Interviewer: How does a small helical protein grip a surface where arginines and lysines surround a tryptophan, so that charged and oily groups must be accommodated side by side? That is the problem posed by AlpA, a phage transcriptional regulator from Desulfovibrio.

The target sequence is: MTTHEIMAIPPAIPLEGFVRTKQVLQMFPIGRTTLWRKIRAGKFPKPRKLGPKTSVWDVAELRALKDSIMREDGNEQF

The starting minibinder is: VSEEEEEKELKELAKRMARFYEIAKEKYDEEDANDFLETIIDEIEELYNGGASISEIVREAIDLIEIIFEVVLEEEED

The predicted pose of the binder on its target:
Amino acid sequence: MTTHEIMAIPPAIPLEGFVRTKQVLQMFPIGRTTLWRKIRAGKFPKPRKLGPKTSVWDVAELRALKDSIMREDGNEQF
Amino acid sequence: VSEEEEEKELKELAKRMARFYEIAKEKYDEEDANDFLETIIDEIEELYNGGASISEIVREAIDLIEIIFEVVLEEEED
């Protein structure tokens, strides 16, 4: 097994740090349009700017949202 | 009902999308700007495949442009 084959392992969502839209949709299997409408409705965290030109989400906020849904019976948050 | 009205709506949508993409590229890297634009295109495609009228497609696409603009293209107040 070469280093290249190891690096080809499907990306996981990190425990800490930042993720972009595609990883968000892996954690919350909803459509892109639904994501943005939920953000506007206040039902999903707004992305942050990482540096001057990159839009990201803090994984800790996403995990906290997921935990909140699971414990508080968030109803139909998604 | 009017073919000319639908053409005007489509032209206006195209202008709004082009302007939205230019602004997105100004404030974000090309990857993010493309992702924002792809979100609009996904909405149009889903509505078209679902049989929506031209007017409905245009209205929903413009609304989604405005959502993304408000969330990531407006400056946040301190």
């Amino acid at each position: 097994m070469t280093t290249h084959e190891i690096m080809a392992i499907p990306p996981a969502i990190p425990l800490e740090g930042f993720v972009r839209t595609k990883q968000v949709l892996q954690m919350f299997p909803i459509g892109r349009t639904t994501l943005w409408r939920k953000i506007r409705a206040g039902k999903f965290p707004k992305p942050r700017k990482l540096g001057p030109k990159t839009s990201v989400w803090d994984v800790a906020e996403l995990r906290a949202l997921k935990d909140s849904i699971m414990r508080e019976d968030g109803n139909e948050q998604f | 009902v009017s073919e000319e009205e639908e053409e005007k709506e489509l032209k206006e949508l195209a202008k709004r999308m082009a302007r939205f993409y230019e602004i997105a590229k100004e404030k974000y890297d090309e990857e993010d700007a493309n992702d924002f634009l792809e979100t609009i295109i996904d909405e149009i495609e889903e509505l078209y495949n679902g049989g929506a009228s031209i007017s409905e497609i245009v209205r929903e696409a413009i609304d989604l442009i405005e959502i993304i603009f408000e969330v990531v293209l407006e400056e946040e107040e301190d």

Designer: The structures and the changes in binding all come from computational prediction, not laboratory measurement. Each variant is compared with the parent, the best design so far.

Interviewer: Take E31R/E60D/D63I. Binder Glu31 forms a salt bridge with target Arg20, Glu60 with target Arg37, and Asp63 with target Arg37 and Arg40.

Designer: It is predicted to be damaging. Those bridges vanish and the binder shifts, probably because it now offers a basic surface less negative charge.

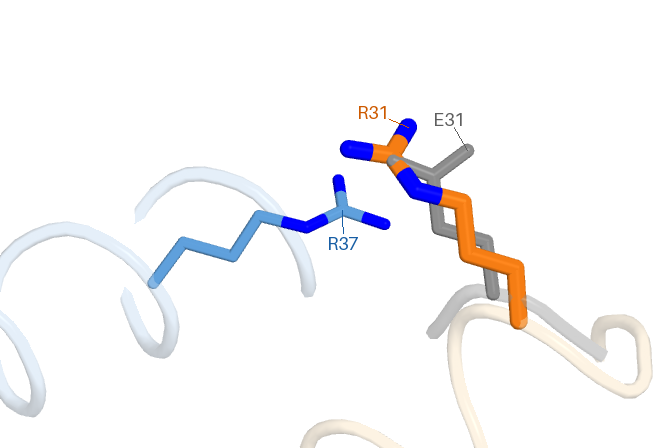
E31R near target Arg37, with the old binder overlaid on the new pose, the old side chain gray, the new orange and the target blue. Dashes in these pictures mark polar contacts in a single prediction; the description keeps to bonds found in a majority of the models.

Interviewer: What about F36I? The binder's Phe36 rests against the target's Trp36.

Designer: The prediction is damaging. Isoleucine still meets the tryptophan, but binder Thr39 loses it. A broad aromatic face may fill this space better.

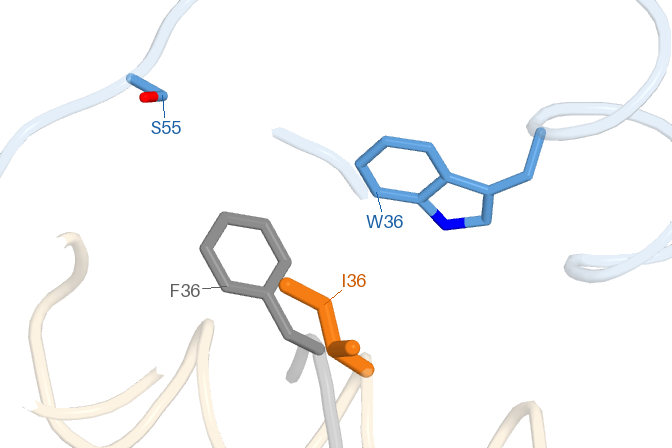
F36I beside target Trp36 and Ser55.

Interviewer: In Y28W/E31D/E43H, the old tyrosine lies along target Lys49 and Lys53 through Ser55, while the glutamates pair with target Arg20 and Arg37.

Designer: That is predicted to be severely damaging. No reliable arrangement of the complex emerges, so contacts cannot explain why.

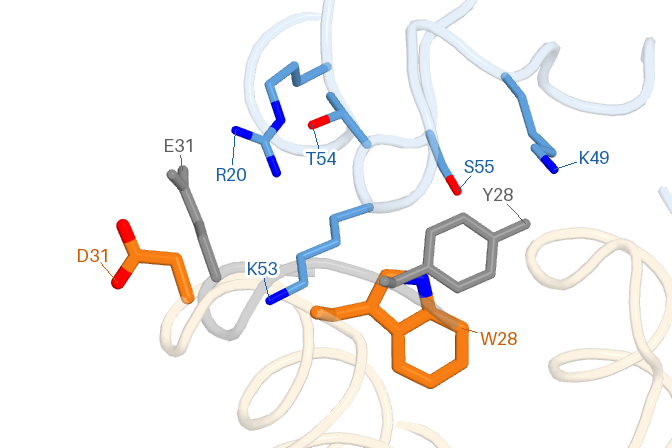
Y28W/E31D with target Arg20, Lys49 and Lys53 through Ser55.

Interviewer: And D32Q/E46H/I68Y? Binder Asp32 holds target Arg20 and the Ser55 backbone, Glu46 grazes target Thr33, and Ile68 meets target Trp36.

Designer: It comes out as damaging. Binder Gln32 makes only glancing contact, and the other two find no lasting partner. Losing either the aspartate's bonds or the isoleucine's packing could be responsible.

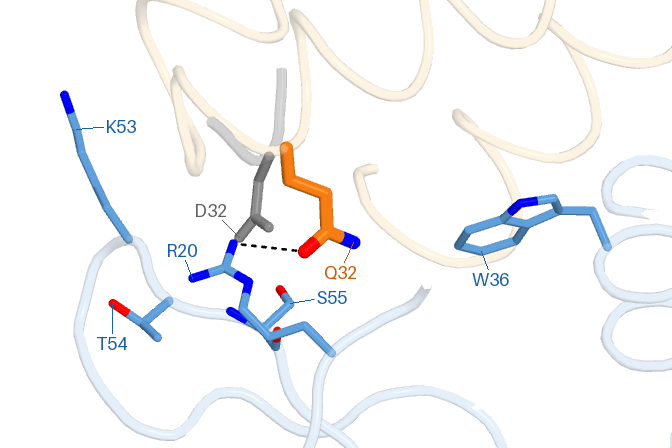
D32Q among target Arg20, Trp36 and Ser55.

Interviewer: Consider E26K/K27Y/V71I. Binder Glu26 and Lys27 skim the target loop around Lys53, and Val71 touches target Trp36, Ile39, Lys46 and Pro47.

Designer: This variant is predicted to be advantageous and becomes the parent. Binder Tyr27 makes a backbone hydrogen bond to target Lys49, which also pairs with binder Glu76. The larger Ile71 trades target Lys46 for Arg40. Any of these may help.

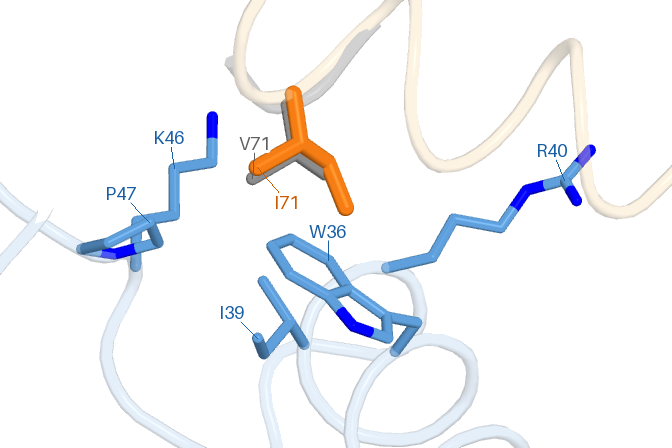
V71I against target Trp36, Ile39, Arg40, Lys46 and Pro47.

Interviewer: E31Q/D32N/F36L changes two acids paired with target Arg20, plus the ring against target Trp36. What happens?

Designer: Heavily damaging, by the prediction. Leucine keeps the tryptophan contact and binder Asn32 hydrogen-bonds to target Arg20, but both salt bridges disappear. Amides are shaped much like the acids, which suggests that charge matters here.

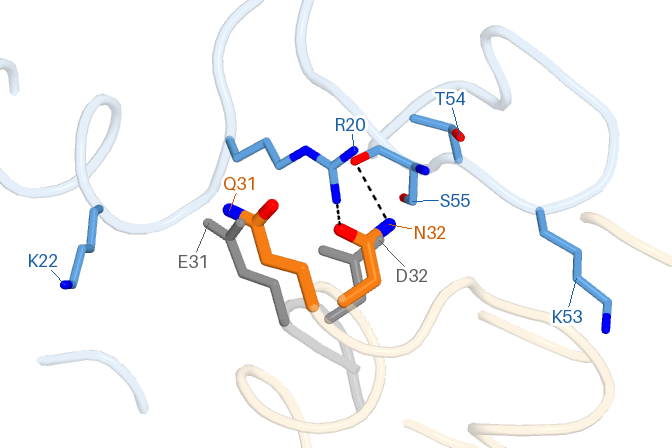
E31Q/D32N near target Arg20, Lys22 and Ser55.

Interviewer: How about D32S/F36M/I68V? The aspartate engages target Arg20 and Ser55, and the other two lean on target Trp36.

Designer: The set is predicted to be damaging. Serine hydrogen-bonds to both partners but has no charge, and methionine leaves the tryptophan, though valine stays. Either loss is a plausible cause.

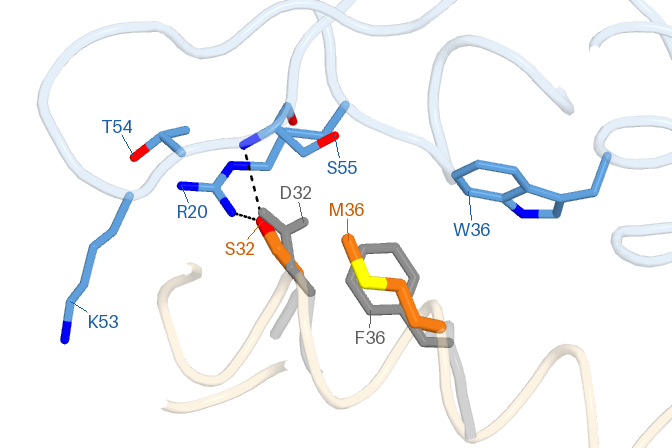
D32S/F36M with target Arg20, Trp36 and Ser55.

Interviewer: Next is Y28W/T39Q/I67Q. Binder Tyr28 contacts target Lys49 and Ser55; Thr39, target Arg32, Thr33 and Trp36; and Ile67, target Trp36, Arg37 and Arg40.

Designer: The predicted effect is severely damaging, with no dependable structure to interpret. Both variants containing Y28W fare this way, but neither isolates it.

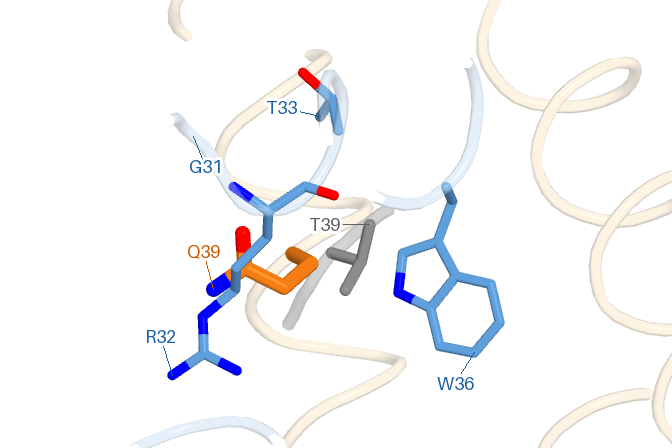
T39Q overlaid on the parent's pose, near target Arg32, Thr33 and Trp36.

Interviewer: What of I65M, where the isoleucine has no stable target contact?

Designer: It is predicted to be tolerated, with no real change, so the parent stays. Methionine finds no partner either, which probably explains it.

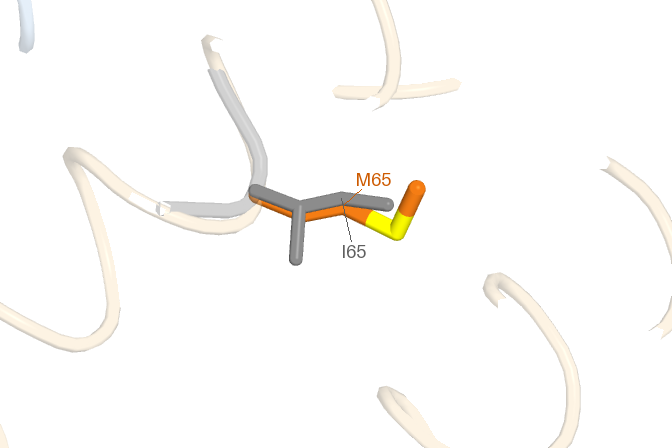
I65M, with no target residue close enough to show.

Interviewer: And T39S/E60D/D63E? The threonine sits against target Arg32, Thr33 and Trp36, and both acids pair with target Arg37.

Designer: Tolerated, with predicted binding about level, and not carried forward. Serine hydrogen-bonds to target Trp36. Binder Asp60 scarcely reaches target Arg37, but binder Glu63 keeps its bridge, which may suffice.

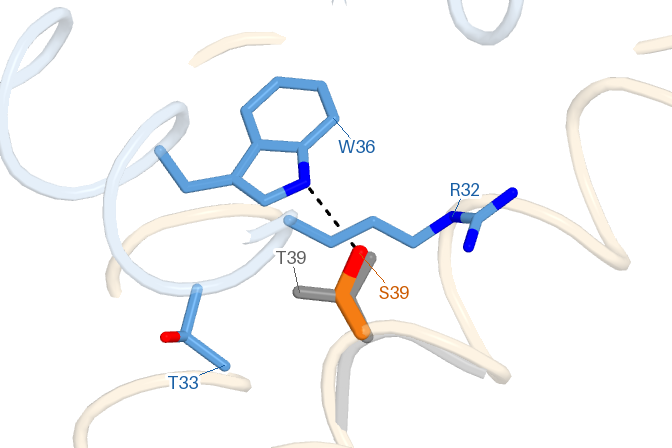
T39S beside target Arg32, Thr33 and Trp36.

Interviewer: In Y27W/D63E/L64R, the tyrosine's backbone bonds to target Lys49, the aspartate pairs with target Arg37, and the leucine touches target Thr33 and Arg37.

Designer: This is predicted to be very damaging, and the binder's placement becomes uncertain. An arginine facing target Arg37 might be repelled, though no reliable contacts confirm that.

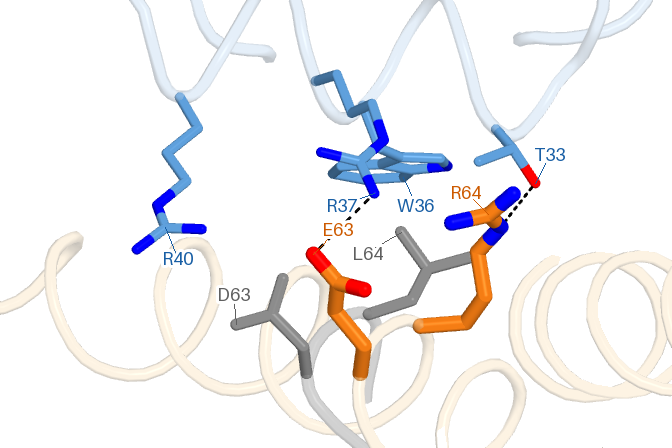
D63E/L64R near target Thr33, Trp36, Arg37 and Arg40.

Interviewer: E56K reverses the charge of a glutamate with no regular target partner. Does that matter?

Designer: The substitution is predicted to be tolerated and neutral, leaving the parent in place. The lysine is presumably too distant to feel much repulsion.

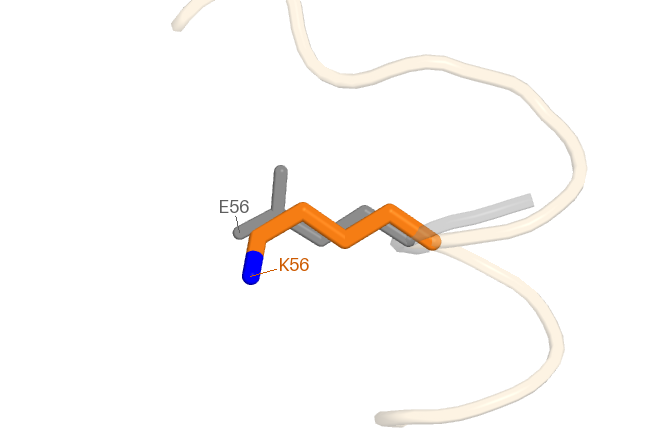
E56K, with no target residue near enough to draw.

Interviewer: Take Y28R/L64F/I68Y. The tyrosine lies on target Lys49 and Ser55, the leucine on target Thr33 and Arg37, and the isoleucine on target Trp36.

Designer: Together they are predicted to be damaging. Phenylalanine keeps the leucine's partners, but binder Arg28 brings positive charge close to target Lys49. Tyrosine at binder position 68 again loses the tryptophan, perhaps through excess bulk.

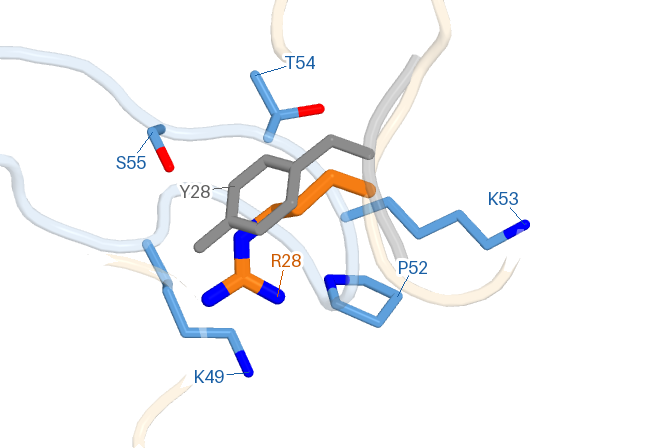
Y28R along target Lys49 and Pro52 through Ser55.

Interviewer: Y28M/D35E/T39E replaces that same tyrosine, the aspartate paired with target Arg32, and the threonine against target Arg32, Thr33 and Trp36.

Designer: Strongly damaging is the prediction, with no trustworthy complex to show why. Extra negative charge apparently guarantees nothing, even on a basic surface.

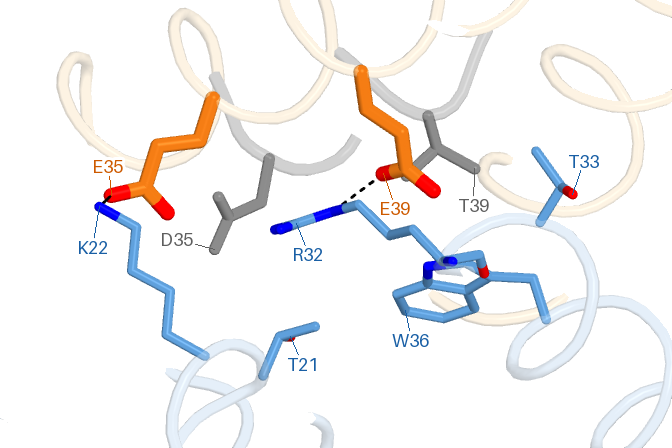
D35E/T39E near target Thr21, Arg32, Thr33 and Trp36.

Interviewer: What about E31Y/D35L/I67D? The acids pair with target Arg20 and Arg32, and the isoleucine meets target Trp36, Arg37 and Arg40.

Designer: It is predicted to be damaging. Tyrosine and leucine reach target Lys22, and binder Asp67 bridges target Arg37 and Arg40. Those gains seem not to repay the lost salt bridges and tryptophan packing.

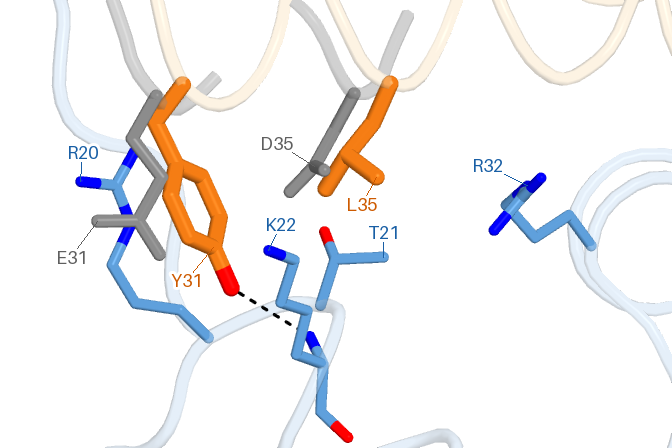
E31Y/D35L with target Arg20, Thr21, Lys22 and Arg32.

Interviewer: And F36W/E38Q/E43A? The phenylalanine rests on target Trp36, and the glutamates pair with target Arg32 and Arg37.

Designer: Predicted to be advantageous, so all three carry forward. The binder's new Trp36 lies against the target's Trp36, Gln38 stays on target Arg32, and Ala43 brushes target Thr33. The larger ring may outweigh the lost bridges, but its contribution is not isolated.

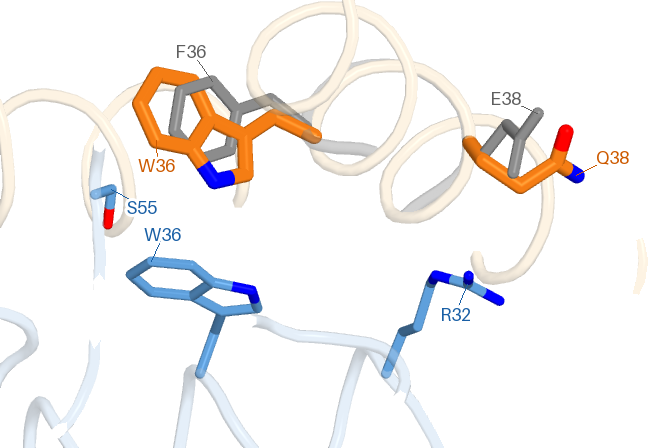
F36W/E38Q beside target Arg32, Trp36 and Ser55.

Interviewer: Consider E60D/I65M/E76Q. Binder Glu60 pairs with target Arg37 and Glu76 with target Lys49, while the isoleucine has no consistent partner.

Designer: This becomes the parent, as it is predicted to be advantageous. Aspartate keeps the bridge, methionine stays clear, and glutamine only grazes target Lys49. Binder Glu46 gains a hydrogen bond to target Thr33, but the contacts offer no clear explanation.

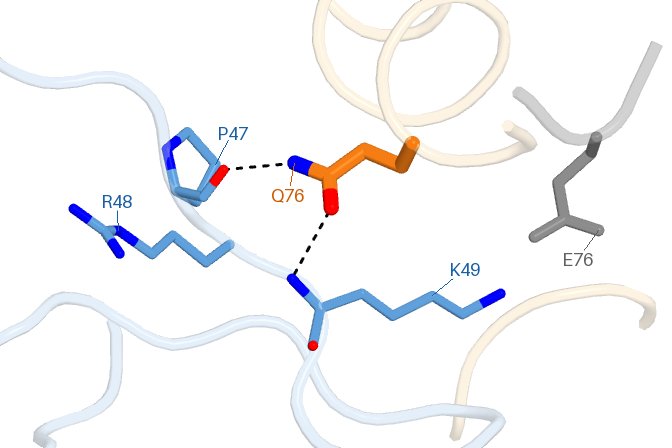
E76Q near target Pro47, Arg48 and Lys49, with the old binder overlaid on the new pose.

Interviewer: E31N/D32E/A43L alters two acids on target Arg20 and the alanine skimming target Thr33. How does it fare?

Designer: It is predicted to be severely damaging. Binder Glu32 keeps the aspartate's bonds and leucine settles on target Thr33, but binder Asn31 has no salt bridge. That loss may combine with others at binder Gln38, Thr39 and Glu46.

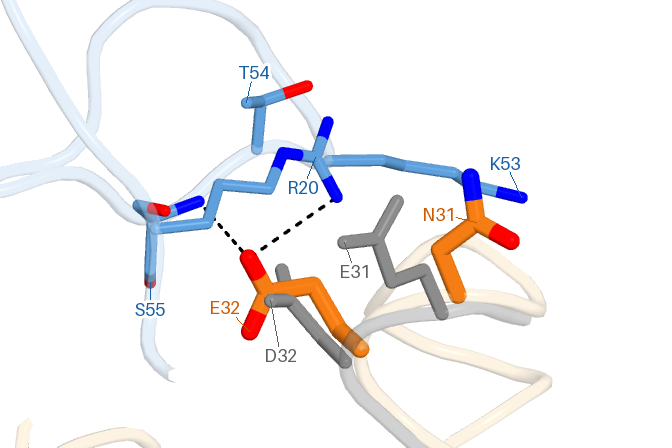
E31N/D32E with target Arg20 and Lys53 through Ser55.

Interviewer: What about E75L? This loop glutamate holds no persistent target contact.

Designer: The substitution is predicted to be advantageous and is kept. Leucine rests on target Pro47, and binder Asp29 gains a hydrogen bond to target Thr54. Proline's nonpolar ring probably suits leucine better than an acid.

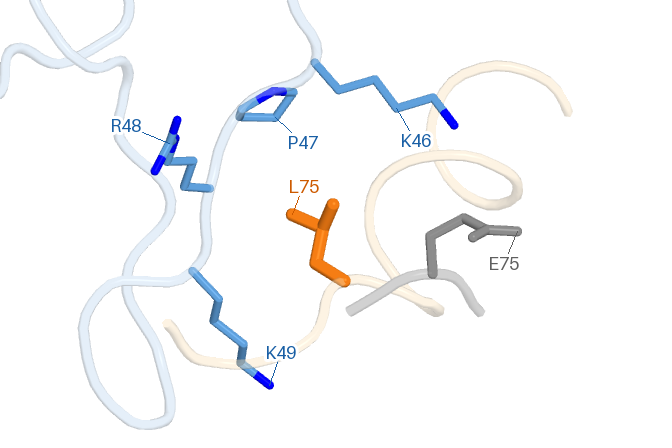
E75L beside target Lys46, Pro47, Arg48 and Lys49.

Interviewer: Which design is best overall?

Designer: That one, combining E26K/K27Y/V71I, F36W/E38Q/E43A, E60D/I65M/E76Q and E75L. Its predicted binding is far better than the starting design's, with a confidently modelled interface.

Its sequence is: VSEEEEEKELKELAKRMARFYEIAKKYYDEEDANDWLQTIIDAIEELYNGGASISEIVRDAIDLMEIIFEIVLELQED

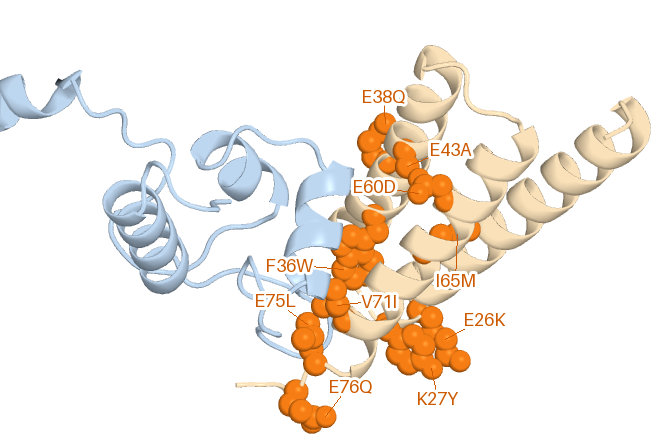
The final complex, with the target pale blue, the binder pale orange and side chains that differ from the start as orange spheres.

Interviewer: So what does this target want from a binder?

Designer: The predictions favor nonpolar packing surrounded by well-placed acids. Around target Trp36, they favor a large aromatic at binder position 36, small threonine or serine at 39, and aliphatic side chains at 68, 71 and 72. Binder Leu64 and Ile67 extend that patch, Leu75 covers target Pro47, and binder Tyr28 lies along the target's Lys49 loop. Acids at binder positions 29, 31 and 32 hold target Arg20, while those at 35 and 60 meet target Arg32 and Arg37.

The predictions disfavor isoleucine at binder position 36. From combined substitutions, they also argue against removing the charge at 31 or 32, replacing the tyrosine at 28, lengthening 39, or putting arginine at 64 or tyrosine at 68. The salt bridges from binder positions 38, 43 and 76 appear dispensable, so where an acid sits seems to matter more than the total charge.